# Fitting a nanobody to a YraN family protein

The target is a YraN family protein from Slackia. The surface that the nanobody covers runs from the end of a helix across neighboring strands to loops carrying several aspartates and a phenylalanine.

Target sequence: MCNNSLFEKAVKASARFLERRGYEVAEQNWSPEGSDESVPLIAYDDDTLVFIDVKVRNGAEGFAPEAETDREAMEVLAAKYLAETDVDPDFRVRFDIISMMVIAESRALLRHHINAFSEAA

Starting nanobody: QVQLAESGGGLVQAGGSLRLSCAASGRTSSLNRMGWFRQAPGKERDFVAGIKVKNGRTYYADSVKGRFTITRDNYKNTLYLQMDSLKPEDTAVYYCKGLYRDDDTGFIEPVWGQGTLVTVSS

Folding the sequences together gives this model.
């Protein structure tokens, strides 16, 4: 089972991955006030505000399937973020998944599933 | 429309400081967010720092947090990047970016400056 330390490292690594591709990371592990639920990453990709779930597994387990992401929970958290922050309503909204698989002490494979909640992703 | 022009790049020794400027002109009231990006040869354009124009909230890439400071002068419509404790790894062309609402389309659009070169020697 993934613990908080591995997950936190995966979120930081995912944030650096996104930044190297021109995203502006706005939040890491954002939670609404009074909630223990969080969005691992929230980032801007030009005109699009992206809510990003992060999954991490040890290499023997393979990549986490997209089905492990609770789409409804992510959408609720996104709605709370939009209500609590002053995001311009003209930004588009997108949901992504980053899956990491740790294969060695300092090596991991990363898949970035852009627009993962879309039928036409 | 909005135009951006960067300045302040140059050669500096490791450990030194530079301040970059990005002058915005045109319909600057439509700017929503501004930021700095950098591109080293052979690499993709990396995010460095950003600022939300309305409330001044700042965002930093982990690699520059604590060393770089982004600020904006609303009256001059100028974005700044104060770069301290510079490292050779900071060598790149630095670009100013803005996100603005295009009144003709109603969409948020990016605009980029032409870039300013920063070289950090050891």

All structures and binding effects here come from computation rather than experiment. Residues are numbered sequentially along each chain, not by an antibody scheme. Each design adds one substitution to the baseline, the best binder so far, and is compared with it.

## 1. G106Q

Binder Gly106, in CDR3, only grazes target Asp90. Glutamine is predicted to be neutral, so the baseline stands. The new side chain also just brushes Asp90, apparently adding little to the interface.

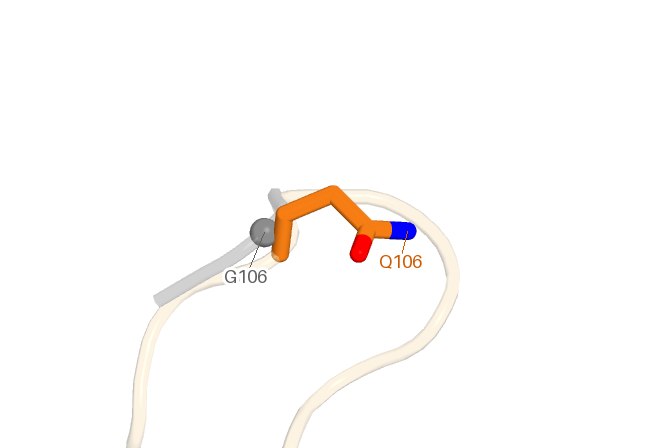
G106Q, with the old residue gray and the new one orange; target residues, blue in other close-ups, are too distant to be drawn. Each close-up shows one of several predicted models, with close polar atoms joined by dashes; the description keeps to bonds found in a majority of the models.

## 2. K52R

In CDR2, Lys52 rests against target Asp86 and hydrogen-bonds to its backbone. Arginine is disfavored by the calculation and is dropped. The variant cannot be placed reliably on the target. Since the charge is conserved, the bulkier side chain may be responsible.

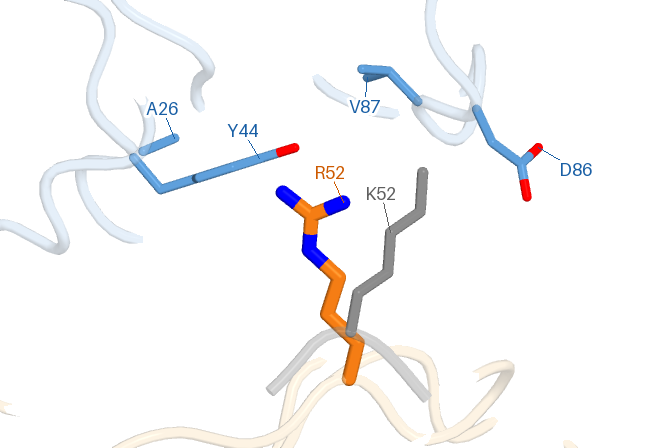
K52R with target Ala26, Tyr44, Asp86 and Val87.

## 3. K52S

Serine now replaces the same lysine beside target Asp86. This is predicted to boost binding, and K52S enters the baseline. Ser52 makes no consistent target contact, and a backbone hydrogen bond between binder Arg45 and target Gly22 disappears, so the contacts do not explain the gain. Perhaps a small residue is easier to accommodate than lysine or arginine.

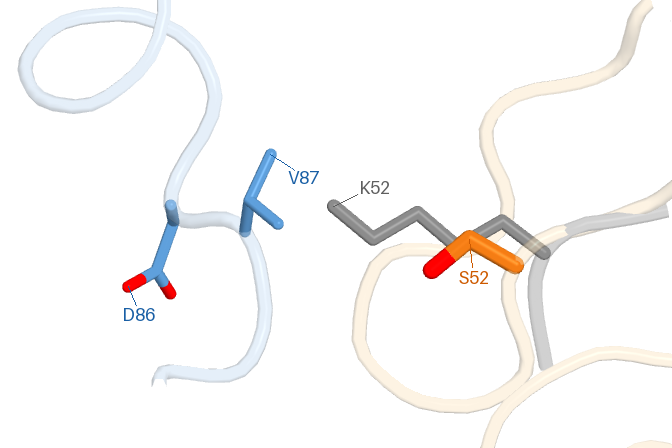
K52S with target Asp86 and Val87.

## 4. I108D

Ile108, in CDR3, lies against target Asp47, Asp90 and Phe91. With aspartate, the modelled interaction gets much weaker, and isoleucine stays. No dependable pose emerges, but repulsion from the two target aspartates is a likely cause, along with lost packing against Phe91.

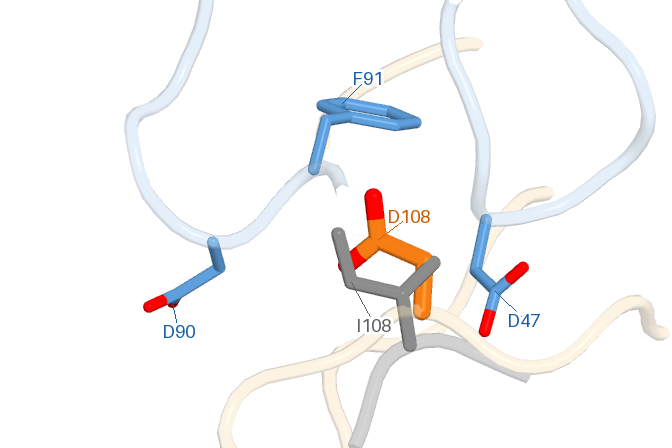
I108D overlaid on the baseline pose, with target Asp47, Asp90 and Phe91.

## 5. P110G

Pro110, also in CDR3, makes only glancing contact with target Asp46. Glycine is predicted to be very harmful and is rejected. That contact is unchanged and offers no explanation. Proline restricts the backbone while glycine frees it, so the loop may lose a useful shape.

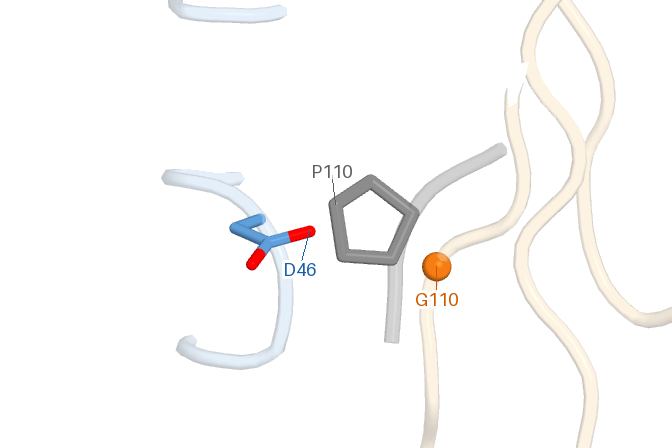
P110G beside target Asp46.

## 6. R33N

CDR1's Arg33 forms a salt bridge with target Glu24 and leans on target Tyr44 and Phe91. Asparagine is strongly disfavored by the calculation, so arginine remains. The variant's placement is uncertain. A short, neutral amide cannot form the salt bridge and probably falls short of the aromatic rings.

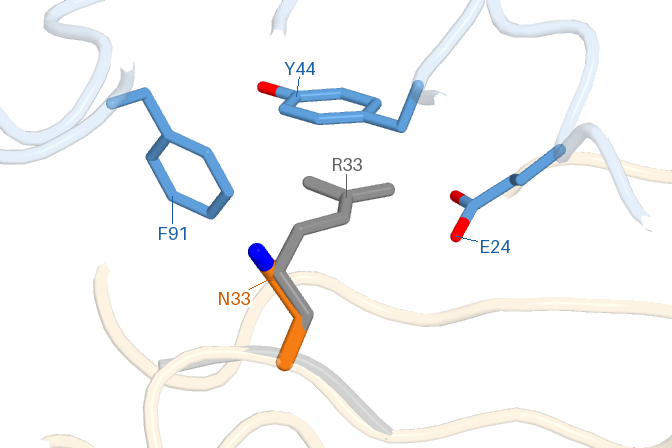
R33N overlaid on the baseline pose, with target Glu24, Tyr44 and Phe91.

## 7. Y59W

Tyr59, in CDR2, sits against target Ala26. Tryptophan is predicted to diminish binding and is not kept. It gives up that packing and merely skims target Glu24 and Val25, suggesting that the larger ring fits this strand poorly.

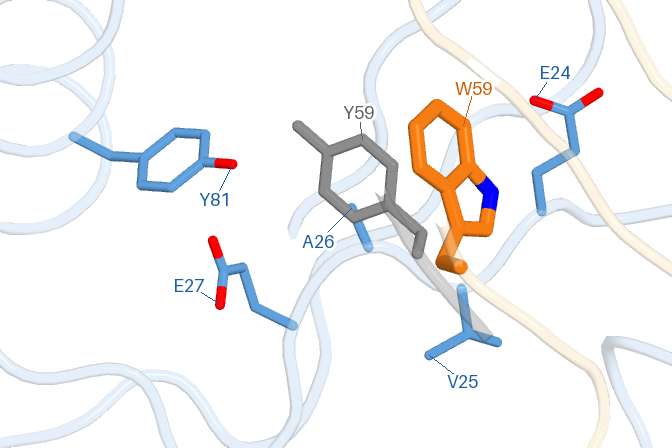
Y59W with target Glu24, Val25, Ala26, Glu27 and Tyr81.

## 8. R33Y

Tyrosine replaces binder Arg33, the partner of target Glu24, Tyr44 and Phe91. It is predicted to be highly deleterious, and the baseline holds. The calculation finds no convincing arrangement. Any aromatic packing that tyrosine offers apparently cannot make up for the lost charge pair.

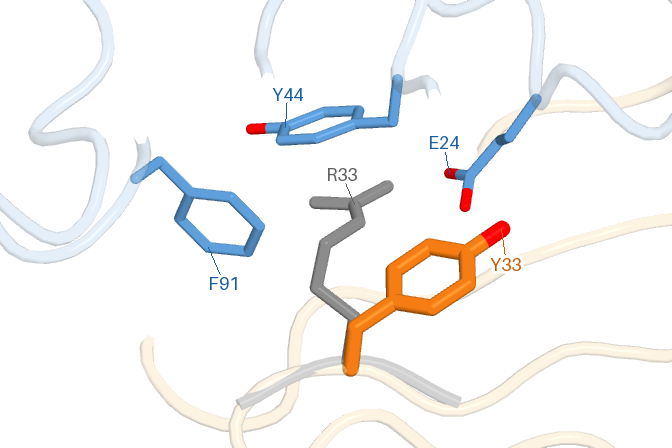
R33Y overlaid on the baseline pose, with target Glu24, Tyr44 and Phe91.

## 9. G50R

Gly50, in CDR2, lies just within reach of target Glu24. Arginine is predicted to diminish binding sharply and is discarded. The complex has no reliable pose. Despite the nearby negative charge, there may be too little room for so long a side chain.

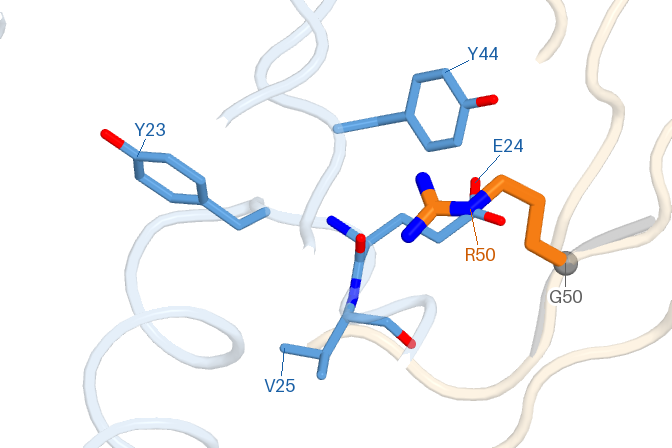
G50R overlaid on the baseline pose, with target Tyr23, Glu24, Val25 and Tyr44.

## 10. R101F

Arg101, in CDR3, makes a salt bridge with target Asp90. With phenylalanine the modelled interaction gets far weaker, so arginine is retained. The new contacts are uncertain, but a hydrophobic ring presumably leaves the carboxylate without its partner.

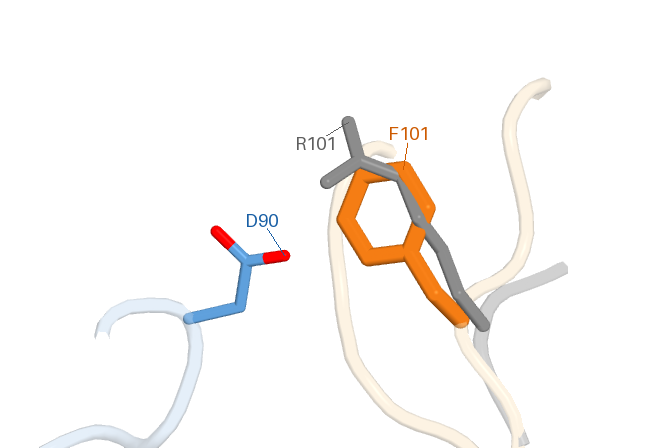
R101F beside target Asp90.

## 11. G50N

Binder Gly50, lightly touching target Glu24, now becomes asparagine. This is predicted to be harmful, and glycine stays. Yet Asn50 hydrogen-bonds to Glu24, binder Phe37 gains packing against that glutamate, and binder Tyr59 contacts target Val25 and hydrogen-bonds to target Gln28. These additions do not explain the loss. Crowding or backbone strain could account for both substitutions at this position.

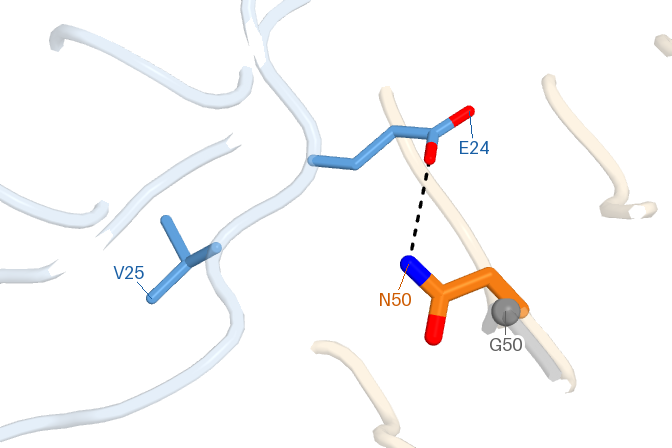
G50N with target Glu24 and Val25.

## 12. Y59I

Isoleucine replaces binder Tyr59, which rests on target Ala26. The substitution is favored by the calculation and joins K52S in the baseline. Ile59 keeps the Ala26 contact and also presses against target Glu24. A compact, branched side chain seems to fit this strand better than either aromatic residue.

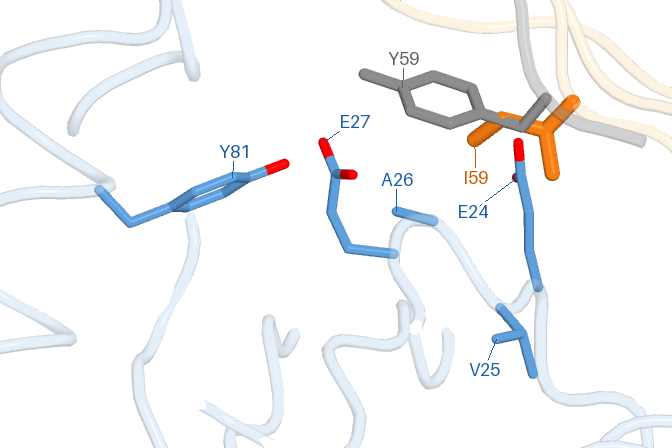
Y59I with target Glu24, Val25, Ala26, Glu27 and Tyr81.

## 13. R33F

Binder Arg33, still engaging target Glu24, Tyr44 and Phe91, becomes phenylalanine. The modelled interaction gets much weaker, and the substitution is dropped. No trustworthy pose results. As with tyrosine, an uncharged ring appears unable to stand in for the salt bridge.

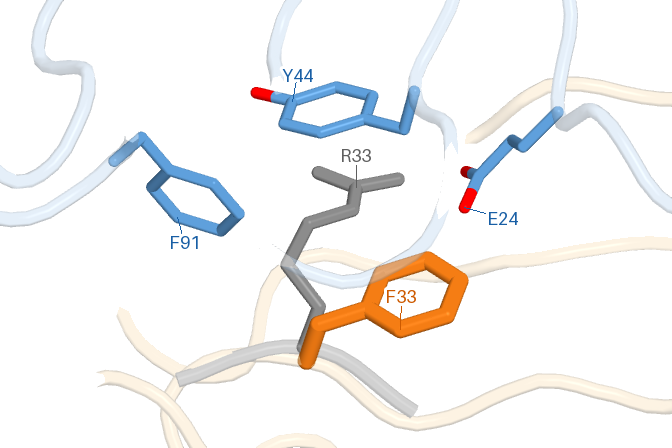
R33F overlaid on the baseline pose, with target Glu24, Tyr44 and Phe91.

## 14. G106Y

Binder Gly106, at the fringe of target Asp90, becomes tyrosine. This is predicted to be harmless but no improvement, leaving the baseline unchanged. The ring finds no lasting target contact. Together with G106Q, this suggests that side chains here point mostly into solvent.

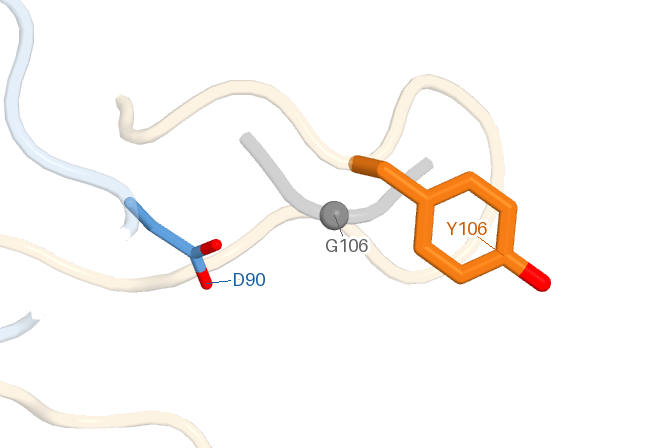
G106Y with target Asp90.

## 15. R33N

With Y59I now present, asparagine again replaces the arginine that contacts target Glu24, Tyr44 and Phe91. It is again predicted to be very deleterious and is rejected. The pose remains unresolved, and the packing at binder position 59 does not seem to reduce the need for Arg33.

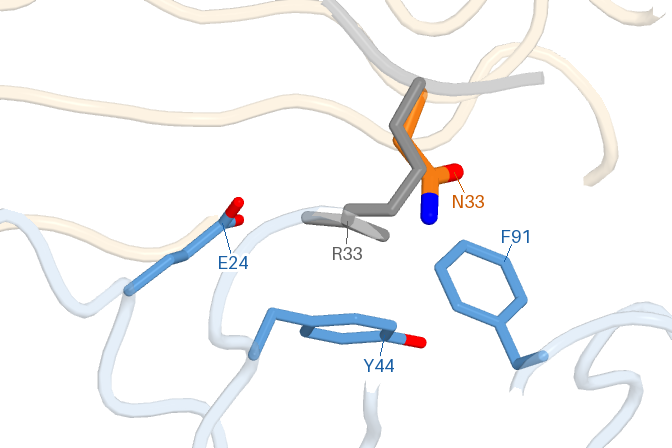
R33N overlaid on the baseline pose, with target Glu24, Tyr44 and Phe91.

## 16. F107R

Phe107, in CDR3, has no persistent contact with the target. Arginine is predicted to be beneficial and is carried forward. Arg107 hydrogen-bonds to the backbone of target Asp90, and the backbone bond between binder Arg45 and target Gly22 returns. The new bonds and acidic surroundings probably outweigh the nearby positive charge of target Arg92.

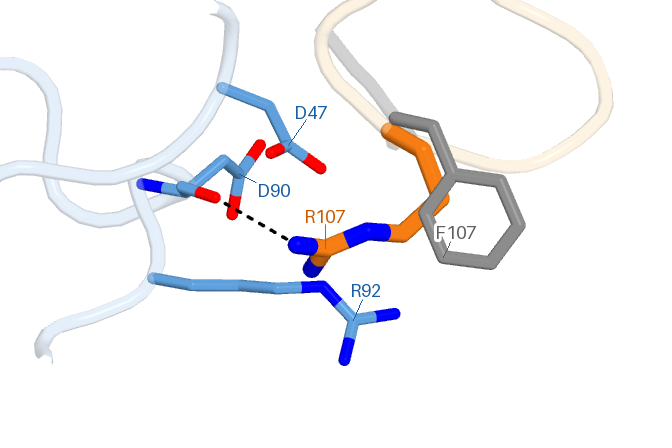
F107R with target Asp47, Asp90 and Arg92.

## 17. I51G

Ile51, in CDR2, has marginal contact with target Glu24. Glycine is predicted to be neutral and is not adopted. The marginal contact persists, while binder Arg45 loses its bond to target Gly22, and binder Phe47 and Lys54 lose packing against target Tyr23 and Asp86, respectively. Those particular contacts may contribute little.

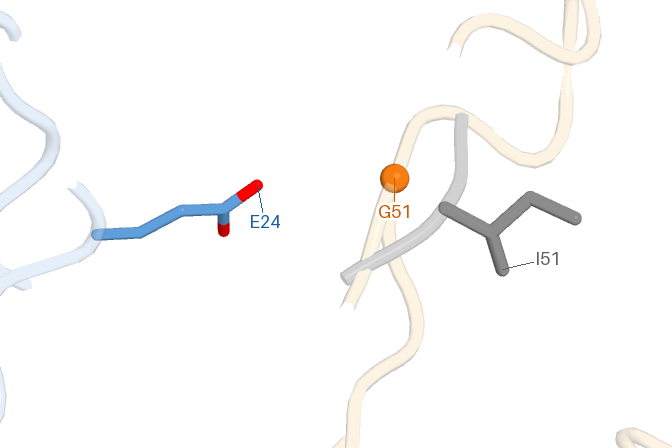
I51G beside target Glu24.

## 18. I108H

Histidine replaces binder Ile108, which lies against target Asp47, Asp90 and Phe91. It is predicted to be helpful and enters the baseline. His108 keeps the packing against Asp47 and Phe91 and adds a backbone hydrogen bond to Asp47. Its polar ring may suit this mixed surface by supplying bulk without aspartate's negative charge.

Contacts also shift elsewhere. Binder Ile59 reaches target Tyr44, and binder Asp62 makes a backbone hydrogen bond to target Glu19 despite their like charges. Binder Arg45 loses its bond to target Gly22, and binder Leu99 no longer packs against target Phe91.

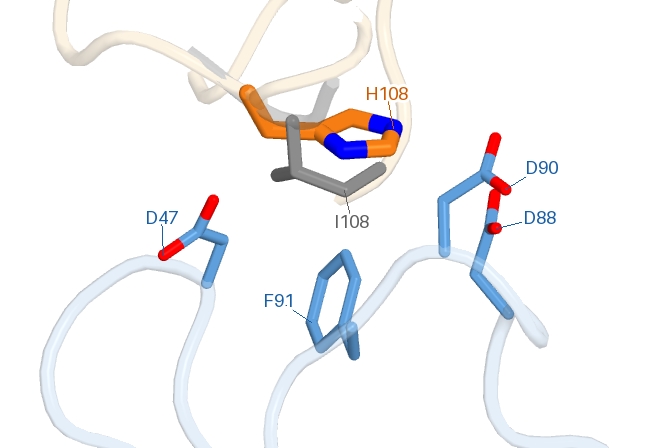
I108H with target Asp47, Asp88, Asp90 and Phe91.

## What this target wants from a binder

The best design overall is K52S/Y59I/F107R/I108H, which the calculation strongly favors over the start and models with a confident interface.

Final nanobody: QVQLAESGGGLVQAGGSLRLSCAASGRTSSLNRMGWFRQAPGKERDFVAGISVKNGRTIYADSVKGRFTITRDNYKNTLYLQMDSLKPEDTAVYYCKGLYRDDDTGRHEPVWGQGTLVTVSS

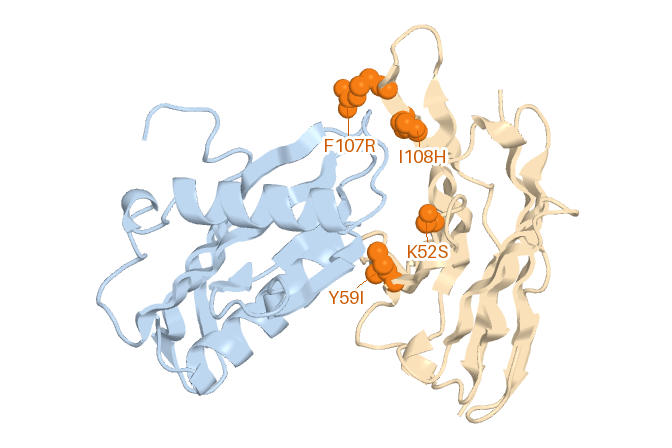
The final complex, with the target pale blue, the binder pale orange and the substituted side chains as orange spheres.

The predictions favor positive side chains facing the target's acidic residues. Binder Arg33 pairs with target Glu24 while resting on Tyr44 and Phe91, and binder Arg101 pairs with target Asp90. Every replacement tried at either position carries a large predicted cost. In the final model, binder Arg107 also forms a salt bridge with target Asp47.

Other contacts are present but untested. Binder Lys54 and Lys97 pair with target Asp86 and Asp46, respectively, and the nanobody's framework Phe47 covers target Glu19, Tyr23 and Glu24.

Around these contacts, the calculation prefers a binder with a small serine at 52, a branched hydrophobic isoleucine at 59 and a polar histidine ring at 108, with Gly50 and Pro110 preserved. Position 106 tolerates both substitutions tried. The predictions argue against added bulk at 50, arginine at 52, tryptophan at 59, negative charge at 108 and glycine at 110.